The target was an N-acetyltransferase domain-containing protein from Bacillales, possibly one domain of it.

Target sequence: MEYHFVTKLSESQIEQLEKMFQVEWWTKGREFGDIKMMIENSDTIIGCCDPSNNELIGFTRVLTDYVYKAFIFDVIVKEPYRGKNLGRVLIDFVLETPSLQKVKHFELYCLPEMVSFYKKWDFSEELGELTFMRKVRK

Starting nanobody, numbered sequentially like the target: EVQLVESGGGLVQAGESLRLSCAASGSLSNAEFMGWYRQPPGKQREGVAAILGEDSTDYAESVKGRFAISKANAKNTVYLQMNSLRPEDTAVYYCKVRLQGEDYWGQGTQVTVSS

Folding the sequences together gives this model.
């Protein structure tokens, strides 16, 4: 299956992304207006589309300073298209982006069962002497 | 299988321009990625410019504003316009295309910029 990739989403494709987000527990509840704000404030977005109808079938976004850190968020592929290497292609595009080539650390969250997938690019759970801390705003 | 042939390299003076071409033996209309890389003398290959998807371009910081990548699907060709060349732009320039998950590389073309 051939796919084409975009770094800007049409309004229709943002509506499609909203529907995709409702399927996954970590993105469920995201609303259209907030998704537009999210996209506008992401340094890179990559959409994967079915070329026959421009349907959005895969997505990821990156926040970065282009030098030290790039955080890869929201790697999502529509279920009918899973198992076709789309997740791999999305990660490959991020890591091969020329403006990101000097970035020291690429970071992401993933489900435990996805750890082996990301290790293919040498992602590691090891943070050395650092730990991760989260504040939840009530 | 697709073959890529770069051309347009050569010796130029600092401040001059060159246009590189990368001709593909097959259609590029469904390419997932098209890009230019370079290998300076004694250094590792580095990314220069890319077309991401249909319409988006991305550049290494060192060439932003001076280089422009483009394509002509009717000619199955990717271009790199290089303006305001500097001695540090001296390198072998390679094109890469990804089709259906497979990467294809050209043989490279030498660009030498003298002061």

All structures and binding effects described here were inferred by computation, not observed.

The first step combined N30R in CDR1 with R98S in CDR3. Asn30 had rested against target Glu2, and Arg98 had formed a salt bridge with target Glu96. With these substitutions, the binder was expected to bind less tightly. Arg30 paired with Glu2 and reached target Pro51, while Ser98 found no stable partner. The new ion pair may not have repaid the loss of the old one, and the starting design remained the parent.

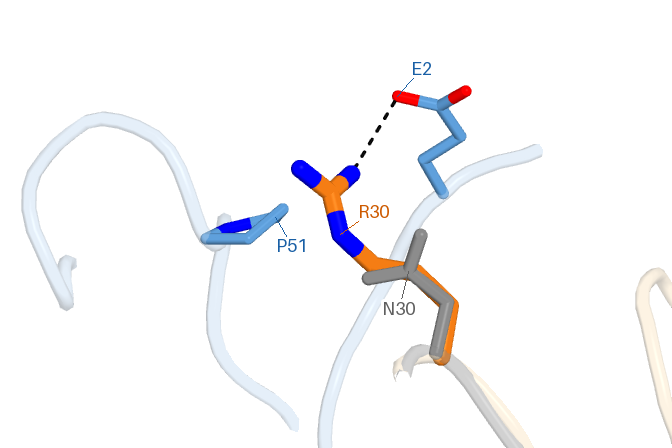
N30R beside target Glu2 and Pro51, with the old side chain gray, the new one orange and target residues blue. Throughout, dashed lines are the polar contacts of just the one model drawn; a bond that most other predictions lack is treated as absent in the text.

D58E lengthened a CDR2 side chain that lay against target Thr97, Pro98 and Ser99 and hydrogen-bonded to both the backbone and side chain of Ser99. Predicted engagement of the target waned sharply. The variant could not be placed reliably. Since the charge was unchanged, the extra methylene probably disrupted a close fit.

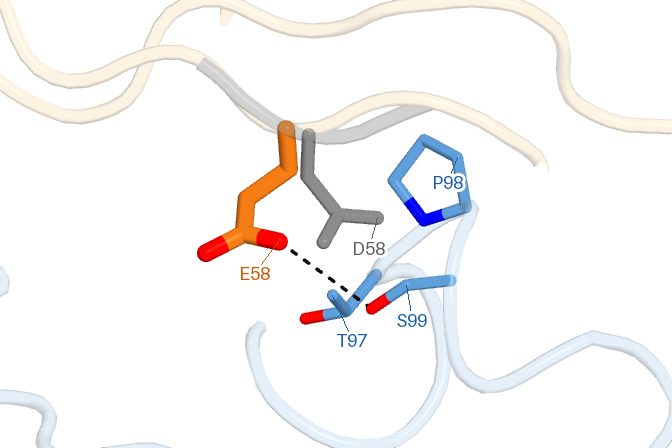
D58E with target Thr97, Pro98 and Ser99.

F33L altered a CDR1 residue that grazed target Phe93 and Glu96, while R98H replaced the arginine paired with Glu96. According to the prediction, the variant bound worse than the parent. Leu33 made no lasting contact and His98 only brushed target Val89. Framework Tyr37 gained a hydrogen bond to the Glu96 backbone, apparently too little to replace the salt bridge.

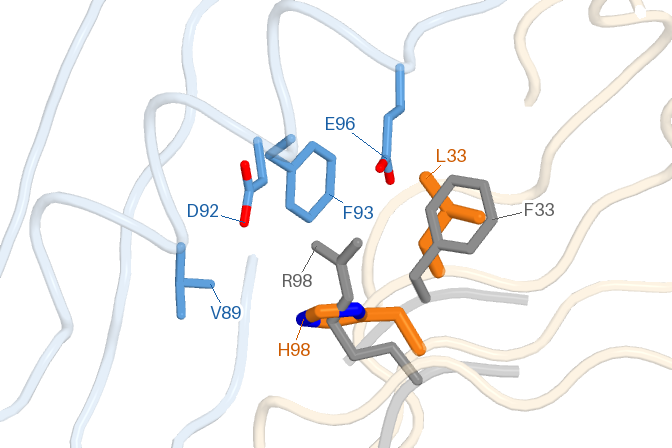
F33L and R98H near target Val89, Asp92, Phe93 and Glu96.

F33W and R98V revisited the same light contact and salt bridge. The pair made for a better predicted binder and became the parent. Trp33 packed against target Phe93, Glu96 and Pro98, while Val98 had no steady partner. Binder Tyr37 hydrogen-bonded to Glu96, Leu52 gained target Phe5 and Ile46, and Asp103 no longer sat close to the like-charged Glu96. The broad indole plausibly covered this helical surface better, though neither substitution was tested alone.

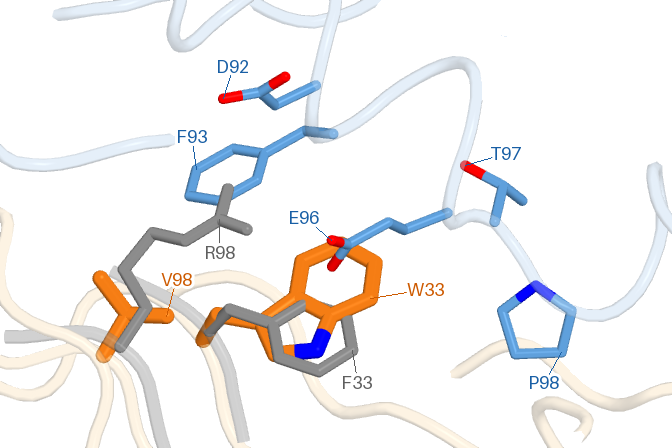
F33W and R98V with target Asp92, Phe93, Glu96, Thr97 and Pro98.

E32S shortened a CDR1 residue lying against target Phe5 and Phe93. With E32S, the binder was expected to bind less tightly. Ser32 retained only Phe5, and binder Leu52 lost Phe5 and Ile46. Serine may have been too small to support the packing around these aromatic rings.

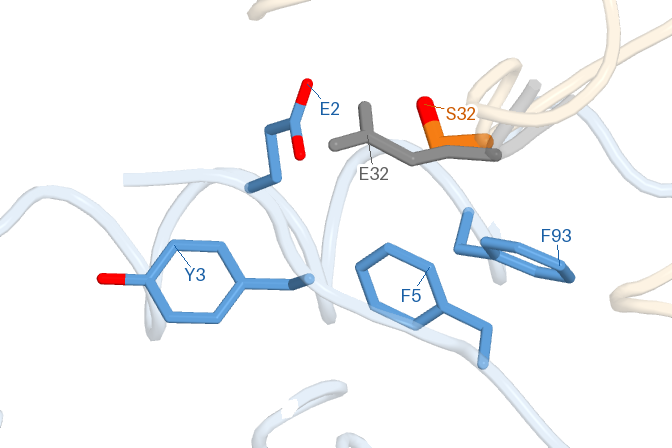
E32S with target Glu2, Tyr3, Phe5 and Phe93.

G53A and D58Y changed two CDR2 residues, a glycine that skimmed target Phe5 and the aspartate bonded to target Ser99. Predicted engagement fell steeply, and no dependable pose emerged. Tyrosine was probably too bulky for the aspartate's site, although Ala53 could also have contributed.

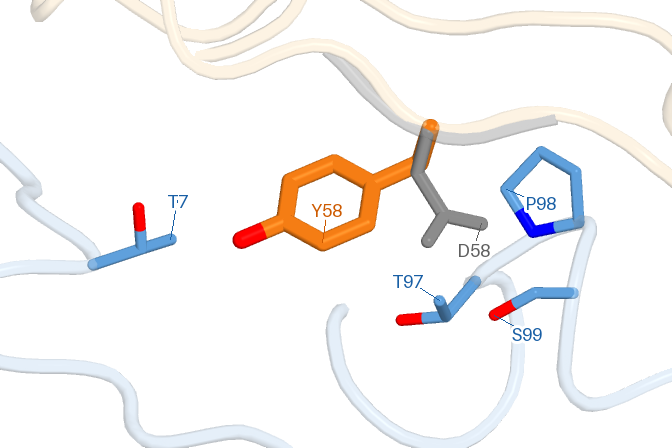
D58Y, laid onto the parent's pose, with target Thr7, Thr97, Pro98 and Ser99.

N30Q and Y59W came next. Asn30 had hydrogen-bonded to target Glu2, and Tyr59 in CDR2 had shared a backbone hydrogen bond with target Ser99. The variant was predicted to bind worse than the parent. Gln30 lost its contact, Trp59 only grazed target Pro98 and Ser99, and binder Gln100 left Glu2. Either lost hydrogen bond could have accounted for the decline.

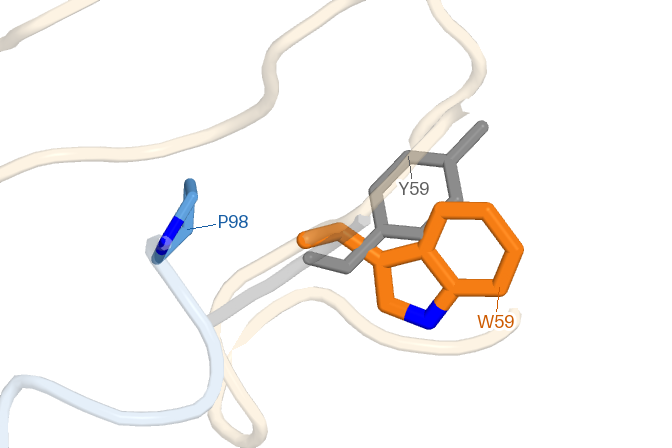
Y59W beside target Pro98.

W33Y and D58H replaced the indole on target Phe93, Glu96 and Pro98 and the aspartate at target Ser99. Together they made for a far worse predicted binder, with no trustworthy pose. This fitted the pattern of larger residues faring badly at binder position 58, but the smaller ring at 33 may have shared the blame.

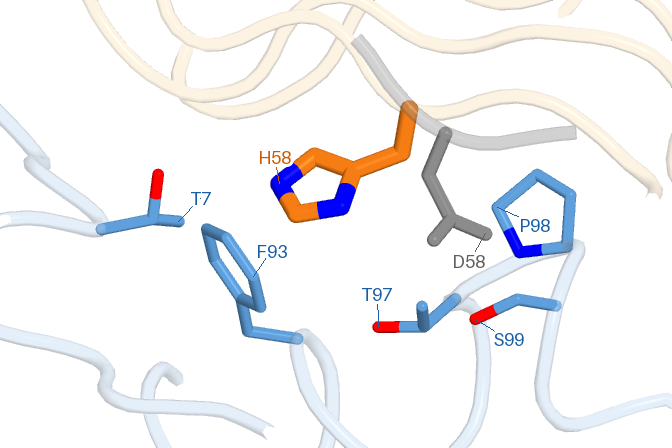
D58H with target Thr7, Phe93, Thr97, Pro98 and Ser99.

G53W put a large side chain where glycine had just reached target Phe5. With G53W, the binder was expected to bind much less tightly. Trp53 packed on target His4, and binder Glu32 gained target Tyr3 but lost Phe93, while Asn30 let go of Glu2. The added bulk seemed to displace CDR1.

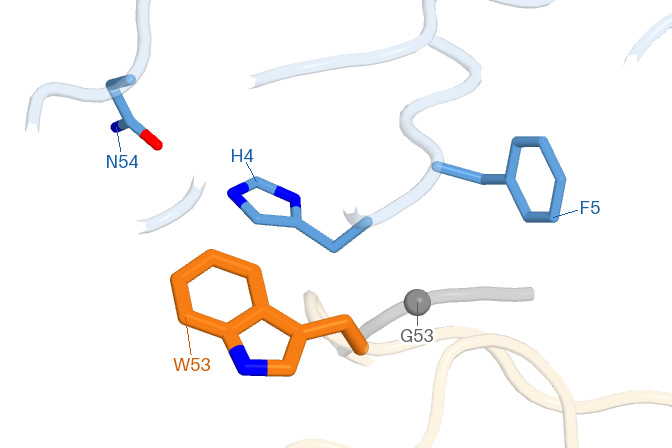
G53W with target His4, Phe5 and Asn54.

E32T and L52W changed two residues that both touched target Phe5 and Phe93, with Leu52 also contacting target Ile46. Predicted engagement persisted about unchanged, and the parent was kept. Thr32 lay against target Tyr3 and Phe5, and Trp52 against Phe5, Thr7 and Phe93. Hydrogen bonds from binder Asn30 to Glu2 and Ser56 to Thr7 disappeared, so gains and losses may have cancelled.

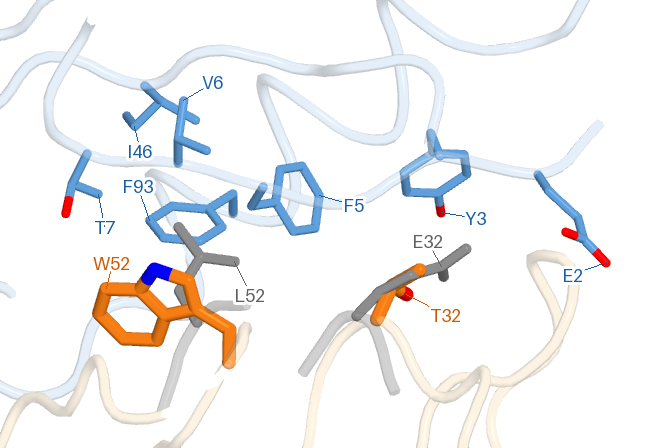
E32T and L52W with target Glu2, Tyr3, Phe5, Val6, Thr7, Ile46 and Phe93.

G101L added a side chain at a CDR3 position that had no consistent target contact. According to the prediction, the variant bound better than the parent, which it replaced. Leu101 settled against target Tyr3, Asn85, Leu86 and Val89, and its backbone hydrogen-bonded to target Arg88. Filling this largely hydrophobic site probably outweighed the contacts lost between binder Trp33 and target Pro98, and binder Gln100 and target Glu2.

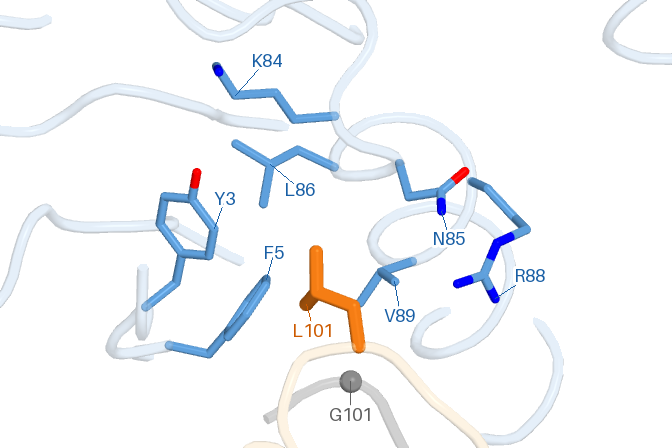
G101L with target Tyr3, Phe5, Lys84, Asn85, Leu86, Arg88 and Val89.

S56T and L101W altered the CDR2 serine hydrogen-bonded to target Thr7 and the newly placed leucine. They made for a much worse predicted binder. Thr56 touched Thr7 without the hydrogen bond, while Trp101 kept only target Tyr3 and Val89 and lost the bond to Arg88. The indole may have been too large to seat, though the effects were not separated.

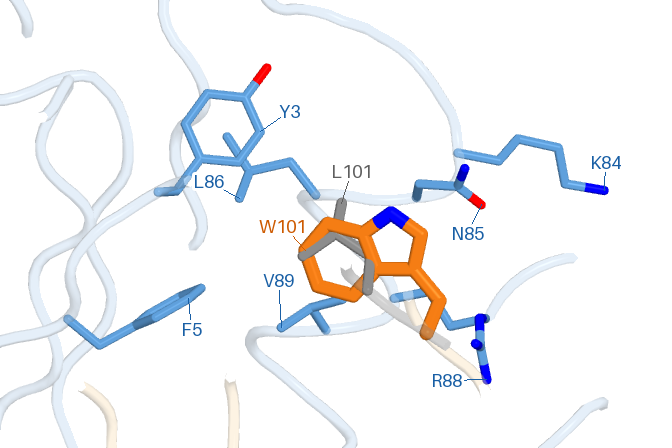
L101W with target Tyr3, Phe5, Lys84, Asn85, Leu86, Arg88 and Val89.

L101A trimmed the leucine lying among target Tyr3, Asn85, Leu86 and Val89. With L101A, the binder was expected to bind less tightly. Ala101 preserved the backbone bond to target Arg88 but none of the packing, suggesting that leucine's side chain itself mattered.

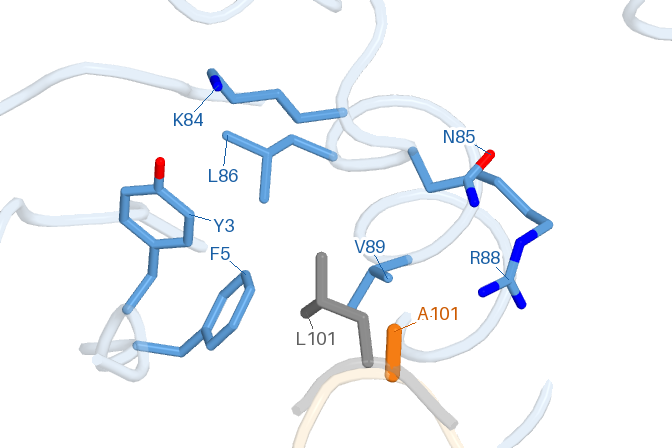
L101A with target Tyr3, Phe5, Lys84, Asn85, Leu86, Arg88 and Val89.

E54Y and D58N changed a CDR2 glutamate that brushed target His4 and the aspartate bonded to target Ser99. Predicted engagement held roughly steady, and the parent stayed. Tyr54 packed on His4, binder Asp103 gained a salt bridge to target Arg88, and Asn58 kept both Ser99 hydrogen bonds despite less packing. Size and hydrogen bonding thus seemed more important than charge at 58, although the gains could have masked a cost.

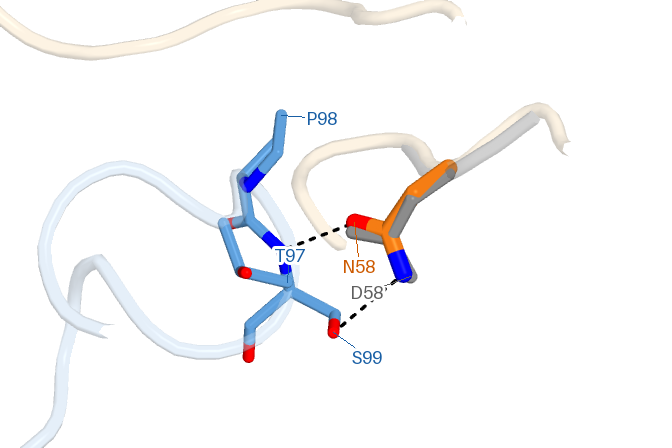
D58N with target Thr97, Pro98 and Ser99.

Q100R replaced a CDR3 glutamine that had no steady partner. The variant was predicted to bind about as well as the parent and was not carried forward. Arg100 formed a salt bridge with target Glu2, perhaps worth little because solvent competes for charges near a chain end.

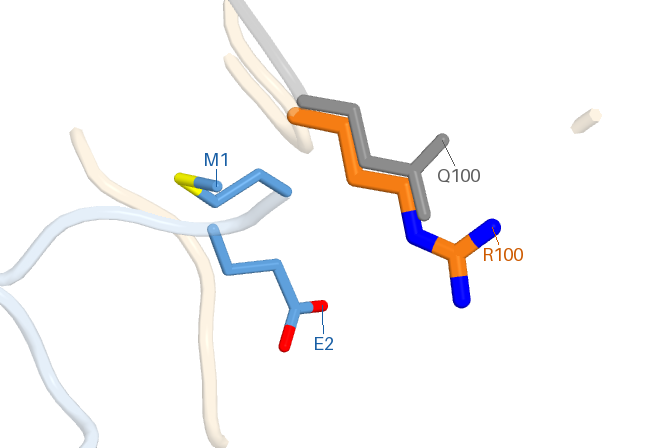
Q100R beside target Met1 and Glu2.

E32I and W33Q changed neighboring residues that had touched target Phe5 and Phe93, and Phe93 and Glu96, respectively. They made for a far worse predicted binder. Ile32 kept both contacts and added target Val89, but Gln33 barely reached its partners, and binder Leu52 lost target Phe5 and Ile46. Removal of the indole was the likelier cause, though it was not isolated.

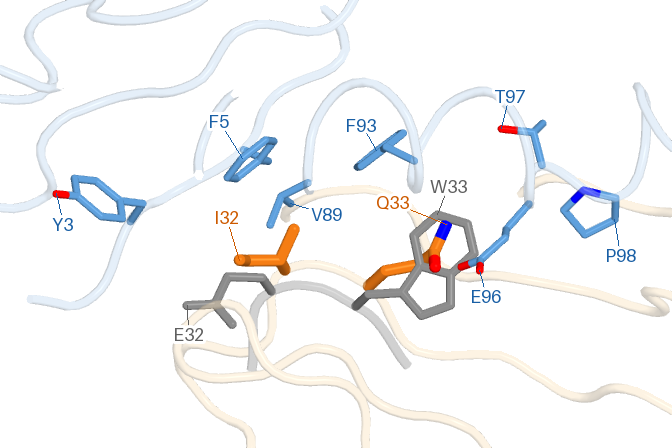
E32I and W33Q with target Tyr3, Phe5, Val89, Phe93, Glu96, Thr97 and Pro98.

The best design carried F33W, R98V and G101L. It was predicted to bind far better than the starting nanobody, with a confidently modelled interface.

Final sequence: EVQLVESGGGLVQAGESLRLSCAASGSLSNAEWMGWYRQPPGKQREGVAAILGEDSTDYAESVKGRFAISKANAKNTVYLQMNSLRPEDTAVYYCKVVLQLEDYWGQGTQVTVSS

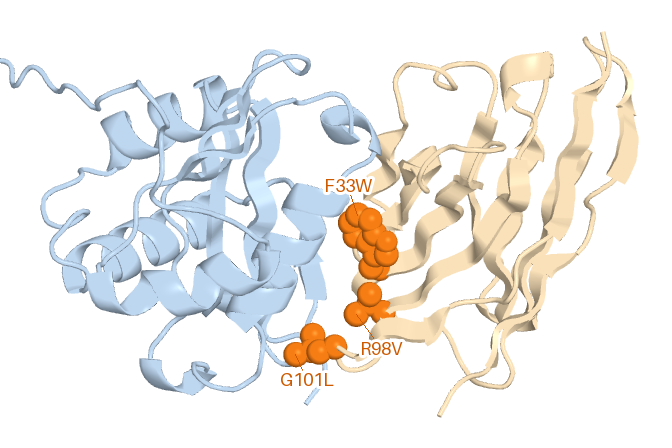
The final complex, with the target pale blue, the binder pale orange and side chains that differ from the start as orange spheres.

The predictions favored well-fitted hydrophobic side chains on the binder: leucine at 101 among target Tyr3, Leu86 and Val89, and tryptophan at 33, alongside Val98, on target Phe93. Binder Glu32 and Leu52 extended this packing to target Phe5. Polar contacts came from a short hydrogen-bonding residue at 58, aspartate or possibly asparagine, facing target Ser99, from Asn30 and Ser56 at target Glu2 and Thr7, and from Tyr37 and Lys96 at target Glu96. The predictions argued against anything longer or bulkier at binder position 58, bulk at 53, serine at 32, and much smaller or larger residues at 101. Extra salt bridges to target Glu2 brought no predicted gain.